# Reshaping an antibody against a Cro/CI family regulator

The starting design is an antibody Fv that sits across neighbouring helices and loops of its target, a Cro/CI family transcriptional regulator from the Terrabacteria group.

Target sequence: MIKNNISEIMKKKKMNITQLSEESSLHRNIISRLINNKTNGIDFSTMNKLCKALECQVGDLFIYIEE

Starting design: VH: QVQLPESGPRLVKPSETLSLTCSVSGESISRQHVYWTWIRQHPGKGLEWIGNIRRSGFARYSPSLKTRLTISIDTSKNQFYLRLNSATAADTAVYYCARLYMGSPSAPDYKSGMDVWGQGTTVTVSS VL: DIVMTQSPLSLPVTPGEPASISCRSSQSDDDEFGYDDVDWYLQKPGQSPQLLIYLTSNRFSGVPDRFSGSGSGTYFTLKISRVEAEDVGVYYCMQDTPDQITFGQGTKVEIK

Predicted starting complex, target first:
């Protein structure tokens, strides 16, 4: 099971969805769906924008958890 | 060694614009994980956050000041700026710049906080 | 807006004795992230503030181990296990949220 840590990183970076949307140029809905686990995938372009705005690595955003 | 000297006029007339510069030395102002921060301290009082700015130009402003406040950054000069319009005597304070560092969880030296401060500059708003 | 309330505001201490300062954060009605970390800063007489503790309990580089931070939620504590003369000054807690940074009013620690 893949867990996204996007909201945990946002908390550490003191960014809300509005600020992340502005910094990443991602629509608020895309960010909201990702942090609420309502997506079945993510393209590389979206991952690139998140890592640049949050100044982190892809491995910070997503963690594999054995079930 | 990183240093953050503040500069600008020490005396400002009421209704004029209070303008300060923070010069960043010892590192690039474009460094990741940094929010370049302005803080002030009124005579005999505590610390008050004014605002900060990231290398991208994205700024946050204190709600009490935001209608008069502009913070900007010039990466080519390695400087960031404070402009406070319509100054009054209530704006008399010592003004500090500070580096707010918010490291990445994956960074080897993960840390946080305002770890570098300028010496402060006193600005008096008076006739 | 978030208000950080420190207690006590004035703390006279005898060298060698422990000291404790508390800090309580108010909450906004719509703050869904729950910001549960504070930093602690010391401003010695005539100096700029300096970082002591970040993320509630982490000592900044060079800070003596007699300083410790703890807390969670809205209540946080800075402790000095044995106060020394060099520890005099004003201590501030600070909370960083997406919209603003807020300092406590300060606690003046002085030798009695």

None of these antibodies has been made or assayed, so their structures and binding effects are all predictions. H: and L: mark the heavy and light chains, numbered sequentially along each, and residues without a prefix belong to the target.

H:His33, H:Arg54 and H:Arg55 gather around Glu55 in one target loop, while H:Phe58 lies against the helix bearing Gln19, Glu22 and Glu23. H:Met102 rests on Lys13 and Lys14, and L:Pro98 covers the loop from Lys14 to Asn16. Each new design is built on, and compared with, the best so far, called the template.

## H:Gln32 to Ile, H:Asp109 to Asn, L:Asp36 to Pro and L:Asp99 to Asn

What comes of removing three negative charges and adding an isoleucine? The combination is expected to help binding, and it becomes the template.

In CDR-L3, L:Asn99 hydrogen bonds to Asn16, which the aspartate only brushes; an amide can donate such bonds as well as accept them. H:Ile32 keeps the contact with Glu55, L:Pro36 grazes Lys14, and H:Asn109 stays off the target. No single replacement can take the credit.

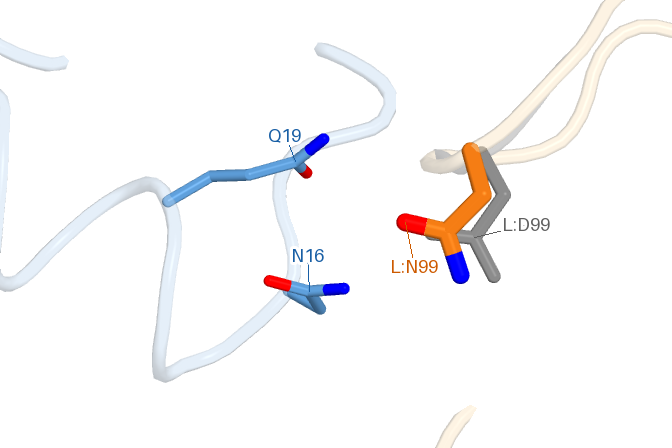
L:Asp99 to Asn is shown with the old side chain gray, the new one orange, and the target's Asn16 and Gln19 blue. Each close-up shows one of several predicted models, with close polar atoms joined by dashes; the text counts only contacts that most of the models share.

## H:Ile32 to Tyr, H:Met102 to Asp, L:Asp96 to Gln and L:Pro98 to Gly

How do these replacements across three loops fare? They are predicted to diminish binding sharply.

In the template, H:Ile32 touches Glu55 and the other three residues converge on Lys14. Losing the nonpolar methionine and rigid proline may undo that cluster, but the design cannot be placed reliably, so its contacts are unknown.

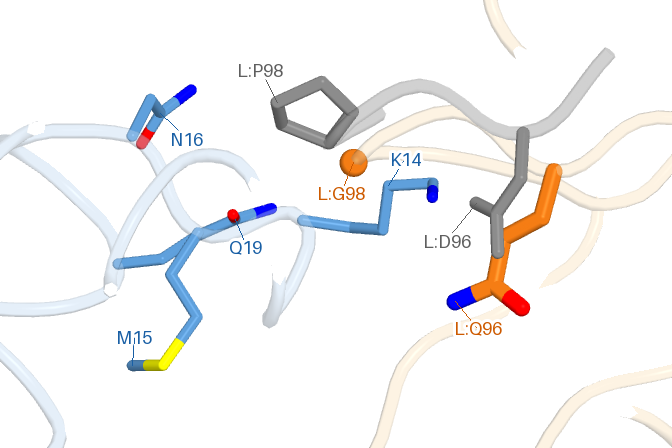
L:Pro98 to Gly and L:Asp96 to Gln appear beside Lys14, Met15, Asn16 and Gln19.

## H:Val34 to Ala, H:Arg55 to Ser and L:Asn99 to Asp

What if two heavy-chain residues shrink and an aspartate returns? This is expected to hurt binding badly.

The replacements remove the arginine paired with Glu55 and the amide bonded to Asn16, while H:Val34 has no lasting contact to lose. No trustworthy arrangement of the complex emerges, leaving the cause unresolved.

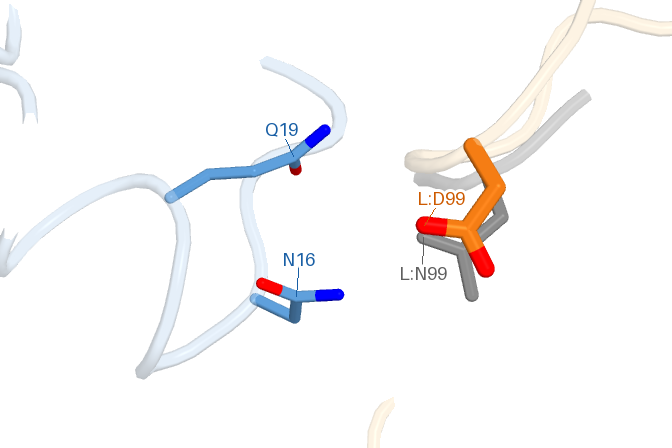
L:Asn99 to Asp is drawn with Asn16 and Gln19.

## L:Phe33 to Trp

Does a larger aromatic ring in CDR-L1 matter? Predicted binding is essentially unchanged, and the template stays.

Both residues lie against Met10, Lys11 and Asn16 and bond to Lys11 through their backbone. The extra ring seems to fit without adding anything.

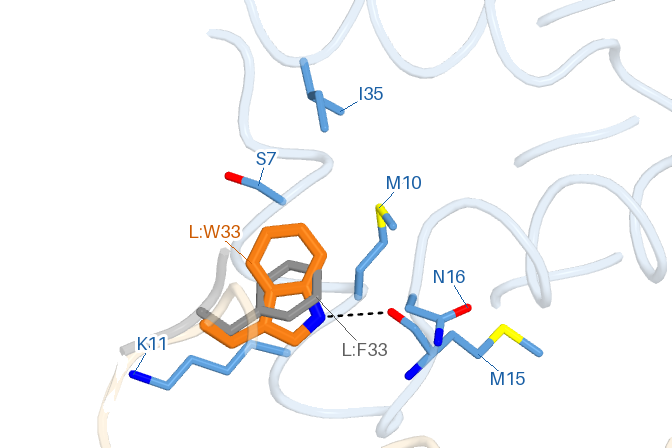
L:Phe33 to Trp appears near Met10, Lys11, Met15 and Asn16.

## L:Asp96 to Ala

What happens when this CDR-L3 acid is trimmed to a methyl group? The replacement is predicted to boost binding and is carried forward.

Local contacts do not explain why: aspartate rests on Lys14 and bonds to it through the backbone, whereas alanine only skims it. Elsewhere, H:Gly103 gains a backbone bond with Lys12 and H:Ser106 loses its bond to Asp60, suggesting that the interface resettles.

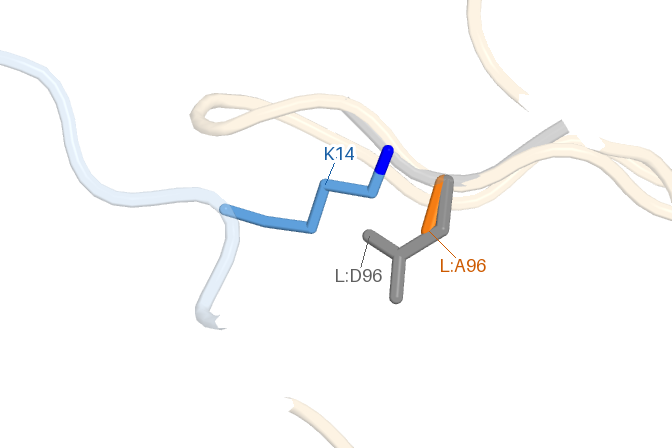
L:Asp96 to Ala is shown beside Lys14.

## H:Ala59 to Thr

How about a branched, polar residue in CDR-H2? Threonine is expected to hurt binding.

Neither residue steadily touches the target, so the effect is probably indirect. Among several shifts, H:Arg54 stops resting against Glu23 and the bond between H:Gly103 and Lys12 disappears.

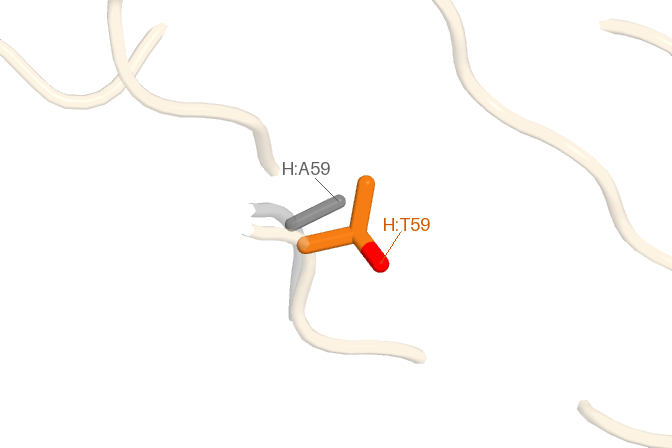
H:Ala59 to Thr is shown with no target residue near enough to draw.

## H:Ser56 to Lys

Would another positive charge suit CDR-H2? It is predicted to diminish binding.

Serine lightly touches Glu23, but lysine finds no stable partner, even with that acid nearby. H:Arg54 also loses its packing against Glu23, and H:Phe58 against Glu22, so the long side chain may disturb the loop's fit on this helix.

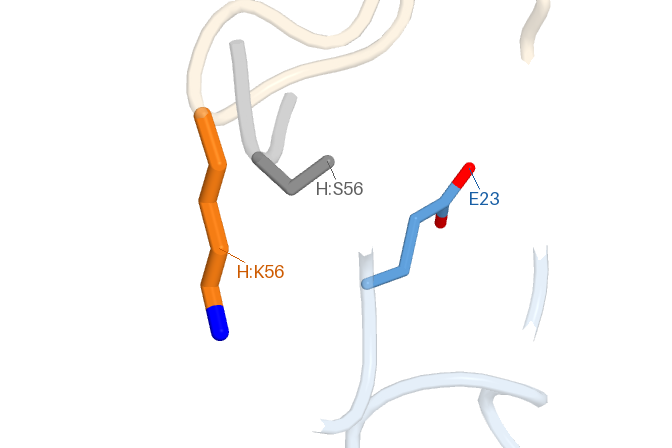
H:Ser56 to Lys is drawn with Glu23.

## H:Val34 to Ala, H:Tyr35 to Arg and H:Ser104 to Pro

What do alanine and arginine in CDR-H1 do alongside proline in CDR-H3? Together they are expected to help binding, and all three enter the template.

H:Tyr35 bonds to the backbone of Lys13, whereas H:Arg35 forms a salt bridge with Glu55, and H:Arg55 gives up its own. The other two replacements make no steady contact but may shape their loops: H:Pro105 now meets Ile9 and bonds to Lys12 through its backbone. These contributions cannot be separated.

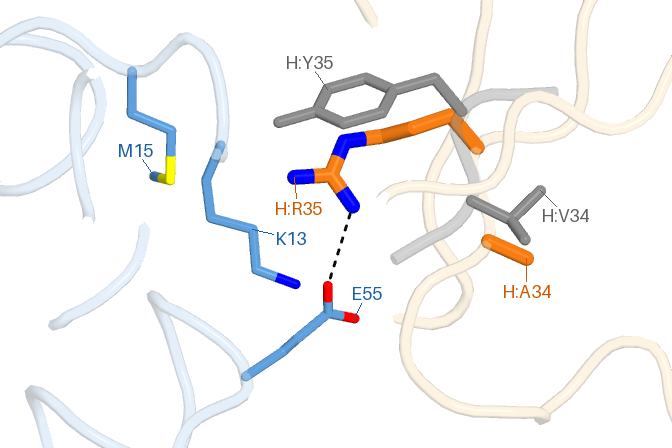
H:Tyr35 to Arg and H:Val34 to Ala appear with Lys13, Met15 and Glu55.

## L:Pro98 to Arg

And an arginine in CDR-L3? This one is predicted to diminish binding greatly.

It keeps the Asn16 contact and the backbone bond to Gln19 but loses proline's fit against Lys14 and Met15. The bridge from H:Arg35 to Glu55 also goes. A compact, neutral ring probably suits this lysine-rich stretch better than a long, positive side chain.

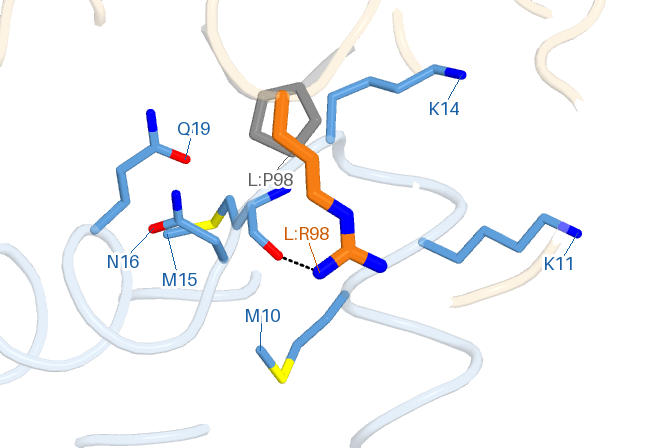
L:Pro98 to Arg is shown near Lys14, Met15, Asn16 and Gln19.

## H:Ile32 to Leu, H:Tyr110 to Arg and L:Pro98 to Ala

What if that proline becomes alanine, with two heavy-chain replacements added? The set is expected to hurt binding severely.

L:Ala98 retains Met15 and Asn16 but lets go of Lys14. H:Arg110 touches Lys12 without tyrosine's bond to its backbone, and H:Leu32 still meets Glu55. Again H:Arg35 loses its salt bridge. The repeated pattern points toward the missing proline, though the other replacements may contribute.

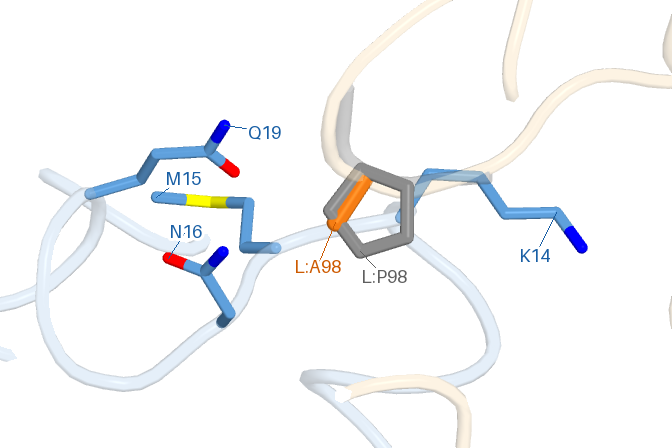
L:Pro98 to Ala appears beside Lys14, Met15, Asn16 and Gln19.

## H:His33 to Asn, H:Arg54 to Phe and H:Tyr110 to Asp

How does one replacement in each heavy-chain CDR turn out? They are predicted to diminish binding steeply.

In the template, H:His33 bonds to Lys13, and H:Arg54 bridges Glu23 and Glu55 while bonding to the backbone of Ala53. Phenylalanine's ring cannot make those links, and H:Asp110 removes the ring lying against Lys12. With no dependable model of the new complex, these remain plausible causes only.

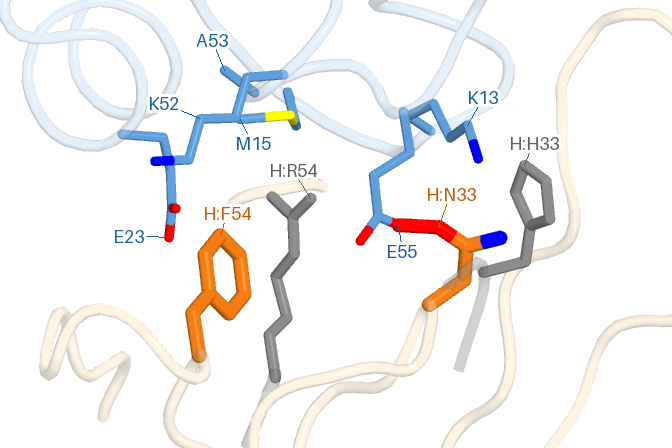
H:Arg54 to Phe and H:His33 to Asn are drawn with Lys13, Glu23, Ala53 and Glu55.

## H:Arg60 to Tyr, H:Tyr110 to Phe, L:Phe33 to Ile and L:Thr97 to Ile

What does a less polar set of side chains bring? It is expected to hurt binding.

H:Tyr60 trades a salt bridge with Glu23 for a hydrogen bond, and H:Phe110 lacks the hydroxyl that bonds to the Lys12 backbone. L:Ile33 merely grazes Lys11, where phenylalanine covers Met10, Lys11 and Asn16. L:Ile97, like threonine, hardly reaches Lys14. Several losses may add up.

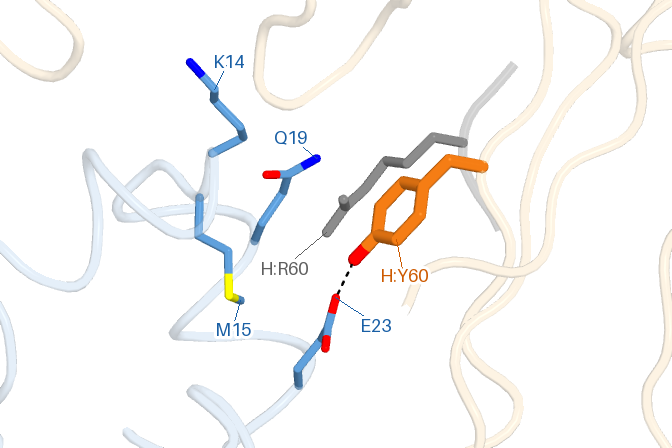
H:Arg60 to Tyr is shown with Lys14, Met15, Gln19 and Glu23.

## H:Ser30 to Thr, H:Arg55 to Ser, H:Lys111 to Leu and L:Ala96 to Asp

What follows from adding a threonine, dropping two positive charges and restoring an acid? The combination is predicted to boost binding and becomes the template.

The contacts offer little explanation. None of the three heavy-chain positions steadily engages the target, before or after. L:Ala96 by now rests on Lys14 and bonds to it through the backbone, and aspartate does the same. H:Arg55 may be dispensable because H:Arg35 has taken over its pairing with Glu55.

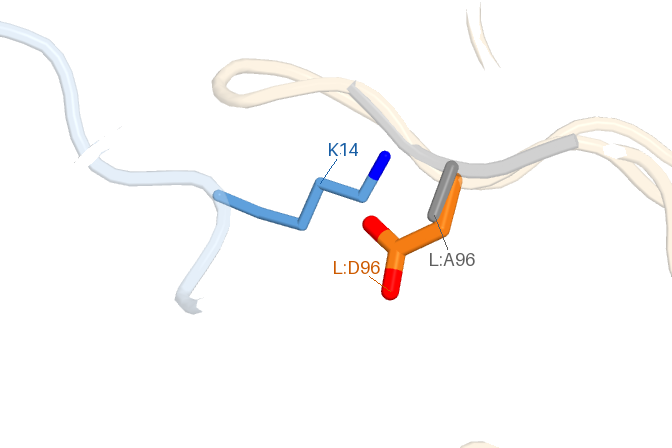
L:Ala96 to Asp appears next to Lys14.

## H:Ser106 to Gly, H:Tyr110 to Val, L:Pro98 to Asn and L:Asn99 to Asp

What if both CDR3 loops change together? These replacements are expected to hurt binding substantially.

L:Asn98 only skims the loop that proline covers and loses the backbone bond to Gln19. H:Val110 no longer holds Lys12, and L:Asp99 loses its faint contacts, while H:Gly106 stays marginal at Asp60. Lost packing in both loops is a likely cause.

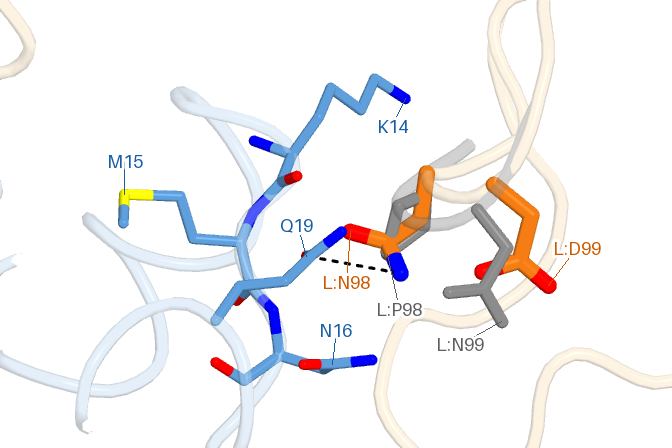
L:Pro98 to Asn and L:Asn99 to Asp are shown beside Lys14, Met15, Asn16 and Gln19.

## H:Ile32 to Tyr, H:Ala34 to Ser, H:Arg60 to Ile and H:Ser106 to Asp

Where do these four heavy-chain replacements lead? They are predicted to diminish binding by a wide margin.

H:Asp106 puts a negative charge close to Asp60, making repulsion a reasonable, unproven suspect. Less changes at the other sites: H:Tyr32 still lies against Glu55, H:Ser34 just reaches it, and H:Ile60 brushes Gln19 but no longer Lys14.

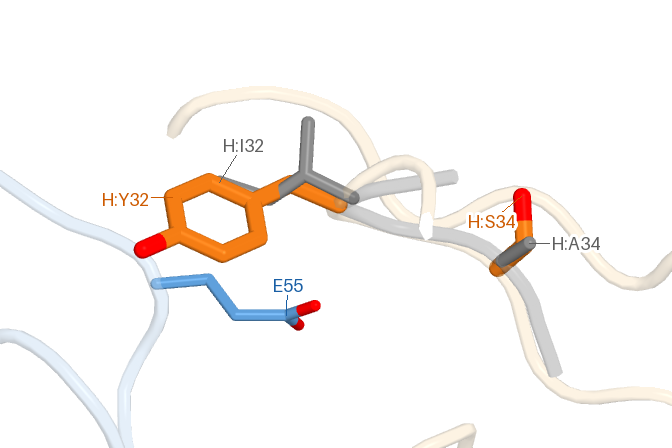
H:Ile32 to Tyr and H:Ala34 to Ser appear with Glu55.

## H:Pro105 to Ser

Does this CDR-H3 position need its ring? Serine is expected to leave binding about the same, so the template keeps proline.

The contact with Cys56 goes, but the packing against Ile9 and the backbone bond to Lys12 survive, which may be enough.

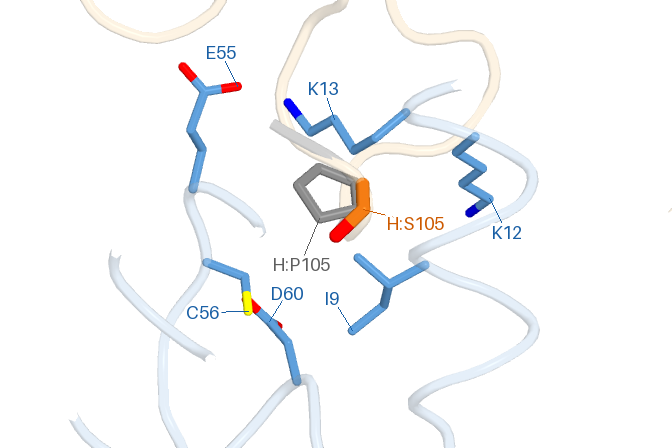
H:Pro105 to Ser is drawn near Ile9, Lys12, Cys56 and Asp60.

## The resulting design

The best design overall is the template completed by H:Ser30 to Thr, H:Arg55 to Ser, H:Lys111 to Leu and the return of L:Asp96.

Final sequence: VH: QVQLPESGPRLVKPSETLSLTCSVSGESITRIHARWTWIRQHPGKGLEWIGNIRSSGFARYSPSLKTRLTISIDTSKNQFYLRLNSATAADTAVYYCARLYMGPPSAPNYLSGMDVWGQGTTVTVSS VL: DIVMTQSPLSLPVTPGEPASISCRSSQSDDDEFGYPDVDWYLQKPGQSPQLLIYLTSNRFSGVPDRFSGSGSGTYFTLKISRVEAEDVGVYYCMQDTPNQITFGQGTKVEIK

It also carries H:Ile32, H:Ala34, H:Arg35, H:Pro104, H:Asn109, L:Pro36 and L:Asn99. Together, the replacements are predicted to boost binding far beyond the start, with a confidently modelled interface.

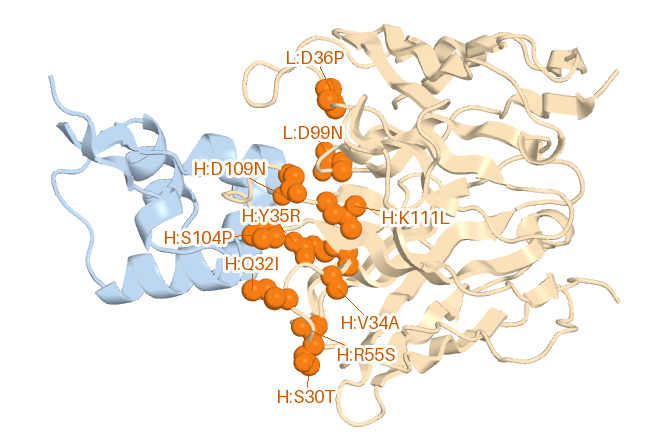
The whole final complex shows the target in pale blue, the binder in pale orange, and side chains that differ from the start as orange spheres.

## What this target wants from a binder

The predictions favor well-placed arginines at the target's acids: H:Arg35 at Glu55, and H:Arg54 between Glu55 and Glu23. Around them, H:Ile32 and H:Phe58 supply packing, H:His33 bonds to Lys13, and small, polar H:Ser56 bonds to Glu23.

From Ile9 to Asn16, they favor close packing and backbone hydrogen bonds, carried by H:Met102, H:Gly103, H:Pro105, L:Asp96 and especially L:Pro98. Aromatic rings suit H:Tyr110 and L:Phe33. Tryptophan can stand in for L:Phe33 and serine for H:Pro105, and L:Asp96 does not appear to need its charge.

They disfavor replacing L:Pro98, putting lysine in place of H:Ser56, or putting threonine in place of H:Ala59. Less certainly, because the evidence comes from combined replacements, they argue against removing H:Arg54 or H:Tyr110 and against placing an acid beside Asp60.